A surface that mixes exposed hydrophobic side chains with charged ones poses a chemical problem: a binder has to cover the greasy parts without stripping water from charges it cannot pair. The site here, on a bacterial DUF4143 domain-containing protein, is such a surface, and the binder is an antibody Fv. Nothing has been assayed, so all structures and effects on binding are a model's predictions.

Target: MSYYRTPAGVEIDFIIETAKRRPGSDPRVVAVEVKRAERWDRAWEKALLSLSASAGVKVERMIGVYCGTRAYRFGDVQVWPVADFVKALYGGDVF

Starting Fv: VH: QVQLQQPGAELVQPGTSVRLSCKASGYDLTLHSIHWVKQRPGQGLEWIGEIALFFDTVNYNEKFKTKATLTVDKSSSTAYMQLSSLTSEDSAVYYCTRQGLLYNYLDYWGQGTLVTVSA VL: DIQMTQSPASLSASVGETVTITCRASGNIKILVAWYQQKQGKSPQLLVYNDDVLADGVPSRFSGSESGTQYSLKINSLQPEDFGSYYCQHGTNTSWTFGSGTKLELK

Modelled complex:
């Protein structure tokens, strides 16, 4: 598990490599952005989308996690309440 | 154990509607999307649509948008698909299937309901 | 929507042979592909997801791979129970597509 920072200082809180790199293959990752807010702000997806568009990586899933109660699908980004995301982690469903 | 239970067969008349059921058990129905898939005899798999309670969304293949209606009854843990204005082209096996969490694959499948539309 | 061109449409092979089934995605975008096995008279079953991850309980003679826009399912040392149809699949949050299928007949 690691985190990612763009040259402009924008961060992704967690980048999870889901498979060992093979020669000639891009790394494969799940990218997770975590916010303490109770309302999701669509601007927080920017780093995830930037990573997904990058050469040299295959982003398998982009996830926003926040302190609200509703889940959303915004394009290829899934937004999860933290309680539901923690439940998914304990079930082994994220990796 | 995750299970999706479907009735085995439905015999219906042209021009009518039928509502197919898919009873889910062994997991949290509110977390995983339910998808519906059509397979005509000797043919491949065709995606009809999905209903996702977690995201409060329903999505349809455009081909089926006026043919199929997807709903869920949370209290009975049952997903439904209504097929309207039945013709012989609707004779097929219809599967309900569960989407994996976070990813776009279908990990558990019902046994399918054979719908036969005959005069 | 991304079209999935699956080949071959049918394939005959002997027990012990190694076979490869392919799906080619339209366009130049990276996708995730899943593979399903359907034995005659049965529901499809997930074999491989996310290109190359074996589903639980799937024998290690099955493997998936990706190269560019081509996605492959390989079956090493075919067994009699591998007879049936195979489908690739891609999905987004709004659109899901199956390949046309490959019927594998054991001789």

Residues are numbered sequentially along each chain, and the Fv's are labelled heavy or light. Each design is built on and compared with the template, the best sequence so far.

The first design makes the change heavy F54H in CDR-H2, where the phenylalanine rests against target A71, W80 and D84. This is predicted to destabilize the complex. Histidine keeps the same neighbours, so the contacts alone do not explain the loss, though its smaller, more polar ring may suit this patch less well.

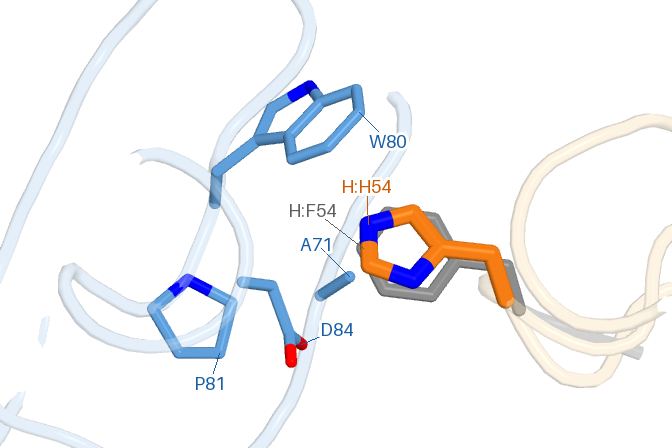
Heavy F54H beside target A71, W80 and D84, with the old side chain gray, the new one orange and target residues blue. Each close-up shows one of several predicted models, with close polar atoms joined by dashes; the discussion ignores those that don't recur across predictions.

Heavy Y103P replaces a CDR-H3 tyrosine that lies against target E60. The change is predicted to destabilize the complex severely, and the model cannot place the Fv with confidence, so new contacts cannot be read. Proline restricts the backbone and lacks an amide hydrogen, which may disrupt the loop's binding shape.

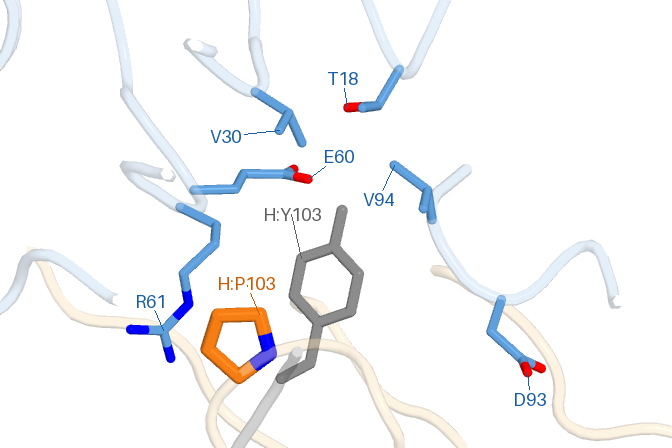
Heavy Y103P overlaid on the template's pose, near target E60, R61 and V94.

In CDR-L2, light D52W removes an aspartate that forms a salt bridge with target R28. The swap is predicted to stabilize the complex and becomes the template. Tryptophan spreads over target A19, R22 and R28, while neighbouring light D51 takes up the pairing with R28. Arginine's flat head and aliphatic stem suit an aromatic partner, so the Fv probably gains buried surface without leaving the charge unpaired.

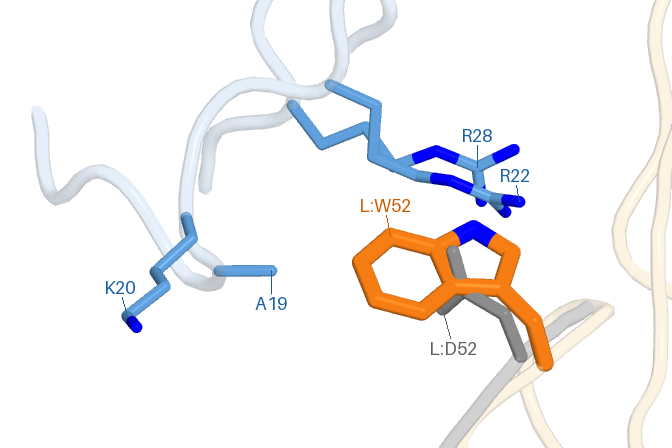
Light D52W among target A19, K20, R22 and R28.

The next design combines heavy T57H and light N50F. The threonine hydrogen-bonds to target R73, and the asparagine residue makes a backbone hydrogen bond with target R28. Together they are predicted to destabilize the complex greatly. Histidine only grazes R73, and phenylalanine settles against target T18 and E60. CDR-H3 also loses its bond to target R61 and its packing on E60, suggesting that added bulk displaces it, though neither change is tested alone.

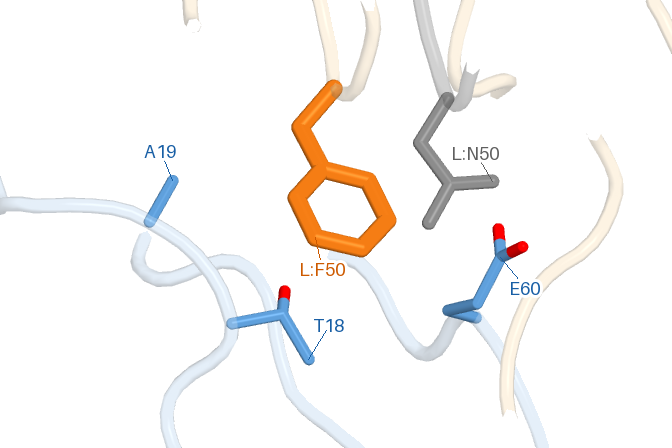
Light N50F with target T18, A19 and E60.

Heavy Q99N and Y103R both fall in CDR-H3. The glutamine has no lasting target contact, while the tyrosine packs against and hydrogen-bonds to target E60. This pair is predicted to stabilize the complex, and both changes enter the template. Asparagine merely brushes target R61, whereas arginine forms a salt bridge with E60, packs on target V94 and makes a backbone hydrogen bond with R61. Charge pairing is a plausible contributor, but the gain belongs to the two changes jointly.

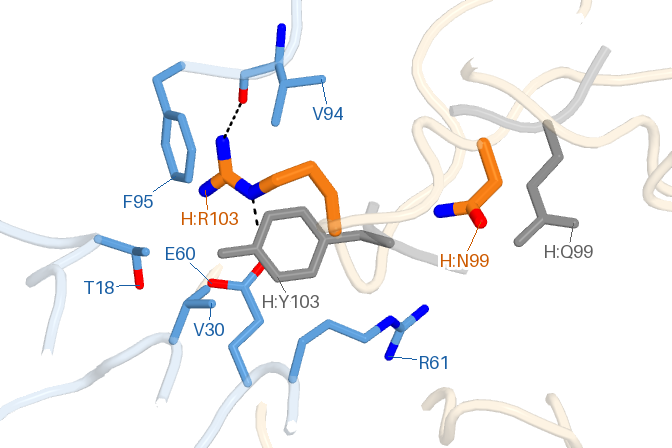
Heavy Y103R and Q99N near target E60, R61 and V94.

Heavy F54Y and F55W enlarge adjacent rings. Heavy F54 sits on target A71, W80 and D84, and heavy F55 on target A71, Y72, R73, Q78 and W80. Predicted stability is about the same, so the template stays. The packing survives, tyrosine hydrogen-bonds to D84 and tryptophan to the Y72 backbone, while light N93 loses a bond to R73. New hydrogen bonds may only repay the cost of removing water from their partners.

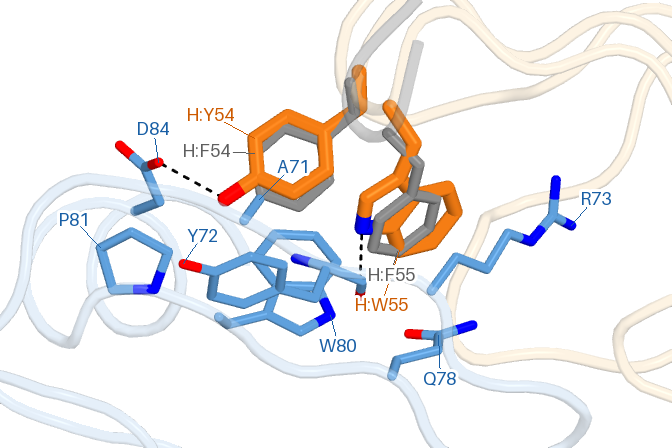
Heavy F54Y and F55W against target A71, Y72, R73, Q78, W80 and D84.

Another design pairs heavy T57V with heavy R103K. The threonine packs on and hydrogen-bonds to target R73; the arginine pairs with target E60 and contacts R61 and V94. The predicted effect is neutral, and neither change is kept. Valine retains the packing on R73. Lysine gives up the salt bridge but keeps the R61 backbone bond and reaches the backbone of target V94 and F95, which may compensate.

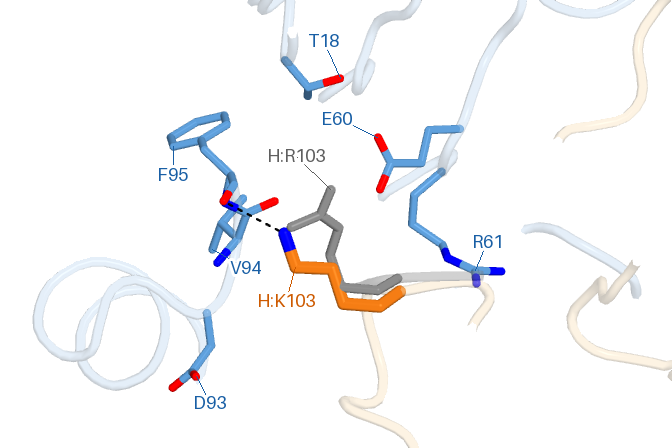
Heavy R103K with target E60, R61, V94 and F95.

Heavy T57V on its own puts a methyl in place of the hydroxyl that bonds to target R73. The complex is predicted to be about as stable as the template, which is retained. Valine, nearly the same shape, still packs on R73, and light N93 shifts its bonds toward target R61 and D76. The hydroxyl therefore seems dispensable, and the lysine in the previous design appears roughly neutral too.

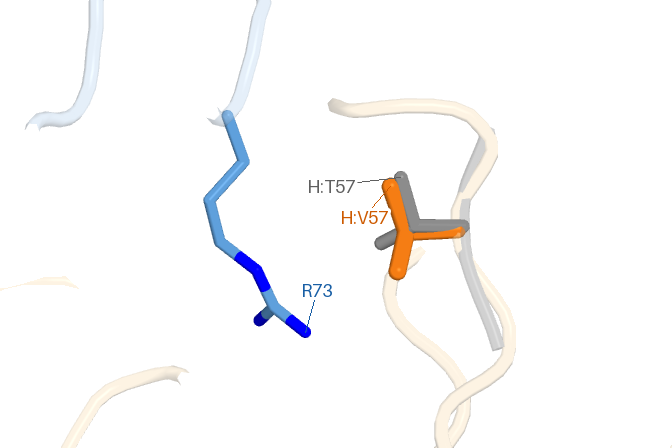
Heavy T57V next to target R73.

Heavy F54L and G100F alter the phenylalanine on target A71, W80 and D84 and a CDR-H3 glycine with no steady contact. The combination is predicted to stabilize the complex and is carried forward. Leucine keeps the same neighbours, while the new phenylalanine covers target A88 and V94. Filling this hydrophobic space is a likely benefit, although the changes are not separated. Position 54 apparently does not need a ring.

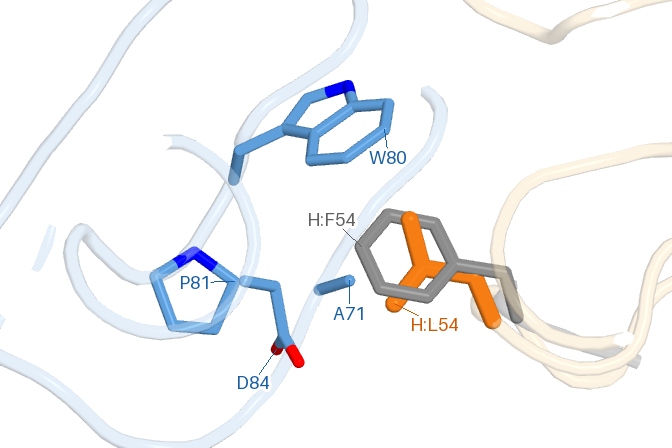
Heavy F54L against target A71, W80 and D84.

Light D51N neutralizes an aspartate that forms salt bridges with target R28 and K58. The amide is predicted to destabilize the complex and is dropped. It hardly reaches either residue, and light K30 loses its bonds to the backbone of target S54 and V57. Because asparagine is almost the same size as aspartate, the missing charge is the likely cause.

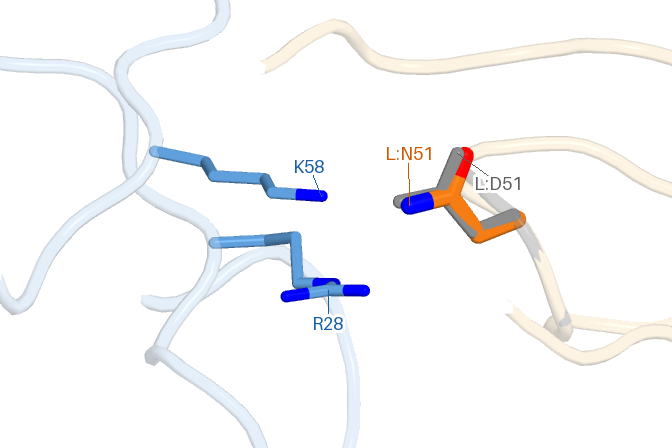
Light D51N with target R28 and K58.

Heavy D28R reverses a CDR-H1 charge paired with target K87, and heavy F55Y adds a hydroxyl to the ring lying across target A71, Y72, R73, Q78 and W80. This design is predicted to destabilize the complex, leaving the template in place. Tyrosine keeps the packing and hydrogen-bonds to Q78 and W80, but arginine makes only glancing contact with target K87 and G91. Trading a salt bridge for like charges could explain the result, though the tyrosine may also contribute.

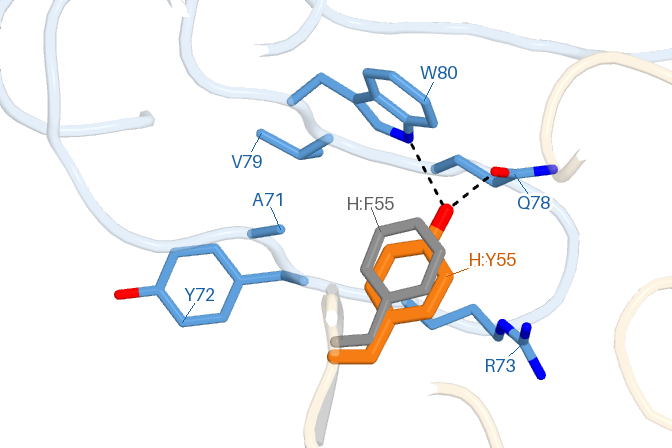
Heavy F55Y among target A71, Y72, R73, Q78 and W80.

Heavy L102F comes together with the reversion light W52D. The leucine nestles among target I63, W80, F85 and F95; the tryptophan covers target R22, S25 and R28 and bonds to the K20 backbone. The pair is predicted to destabilize the complex and is set aside. Phenylalanine adds contact with target A88 and V94, while aspartate takes the R28 salt bridge back from light D51. Losing the tryptophan's surface fits the earlier gain at that position, but the effect of L102F alone is unknown.

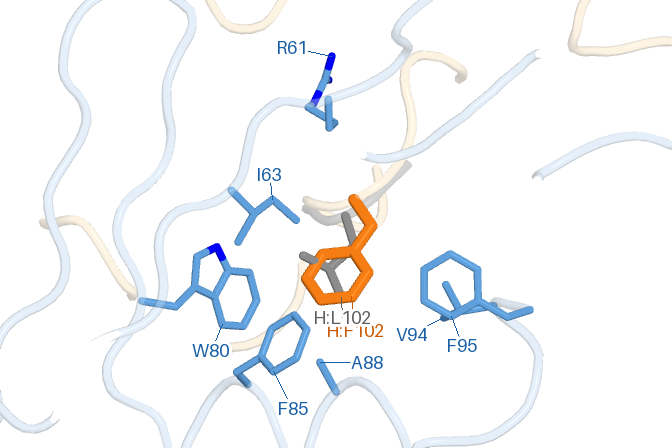
Heavy L102F with target I63, W80, F85, A88, V94 and F95.

Light I31Q and W52Y change a CDR-L1 residue that makes a backbone hydrogen bond with target K58, and the tryptophan on target K20, R22, S25 and R28. The model predicts little difference in stability, and the template stands. Glutamine scarcely meets K58, while tyrosine packs on target A19, R22 and R28 and preserves the K20 bond. Another aromatic ring may thus do much of the tryptophan's work.

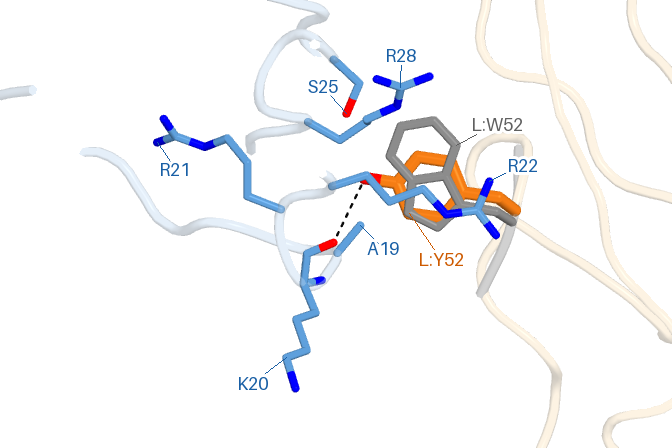
Light W52Y beside target A19, K20, R22, S25 and R28.

Heavy T30P replaces a CDR-H1 threonine that just skims target K87. It is predicted to leave stability essentially unchanged and is not adopted. Proline makes no persistent contact, and light E66 loses a salt bridge with target K58 at no evident net cost. This peripheral position probably contributes little.

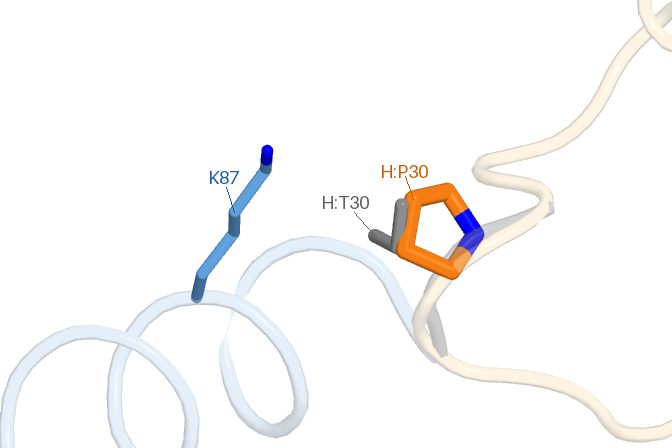
Heavy T30P near target K87.

Heavy L31V shortens a side chain packed on target W80, K87 and A88, while heavy R103K replaces the arginine engaging target T18, E60, R61 and V94. These changes are predicted to destabilize the complex, and the template is kept. Valine no longer reaches K87, and lysine keeps the bonds to R61 and V94 but loses T18 and E60. Lysine's earlier tolerance casts suspicion on valine, yet the template has since changed, so either could be responsible.

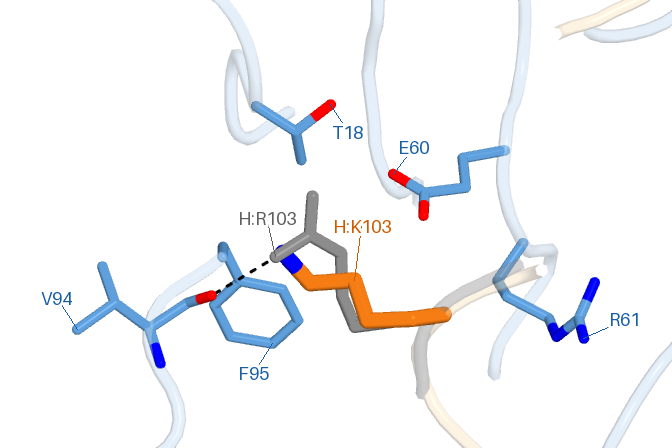
Heavy R103K among target T18, E60, R61 and V94.

The best design carries heavy F54L, Q99N, Y103R and G100F with light D52W. It is predicted to form a far more stable complex than the starting Fv, with a confidently modelled interface.

Final Fv: VH: QVQLQQPGAELVQPGTSVRLSCKASGYDLTLHSIHWVKQRPGQGLEWIGEIALLFDTVNYNEKFKTKATLTVDKSSSTAYMQLSSLTSEDSAVYYCTRNFLLRNYLDYWGQGTLVTVSA VL: DIQMTQSPASLSASVGETVTITCRASGNIKILVAWYQQKQGKSPQLLVYNDWVLADGVPSRFSGSESGTQYSLKINSLQPEDFGSYYCQHGTNTSWTFGSGTKLELK

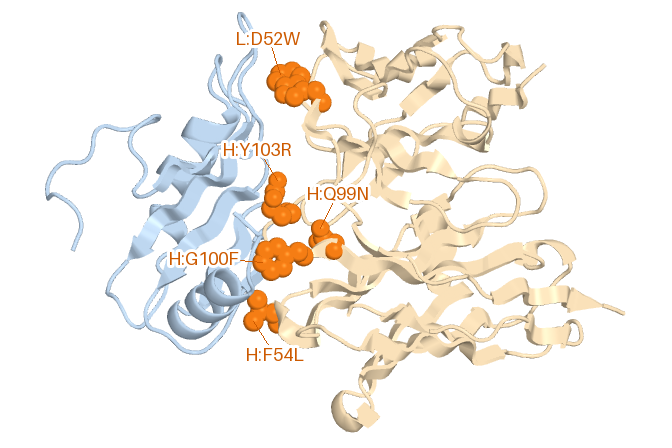
The final complex, with the target pale blue, the Fv pale orange and side chains that differ from the start as orange spheres.

For this target, the predictions favor hydrophobic cover around target W80 and its neighbours A71, I63, F85, A88, V94 and F95. Heavy L31, L54, F55, F100, L101 and L102 supply it, with leucine or a benzene ring suiting position 54. On the light chain, they favor an aromatic at position 52 against target R22 and R28, beside an acid at position 51 that pairs with R28 and K58. Heavy 103 seems best served by a long, positive side chain near target E60 and the V94 backbone. Heavy D28 and E50 pair with target K87 and R73, though neither is tested alone.

The predictions argue against histidine at heavy 54, proline at heavy 103 and removing the charge at light 51. Paired changes suggest caution with added bulk at light 50 or heavy 57, a positive charge at heavy 28 and a shorter side chain at heavy 31. Extra hydrogen bonds from heavy 54 and 55 bring no evident gain; the predicted improvements come with covering more surface while keeping nearby charges paired.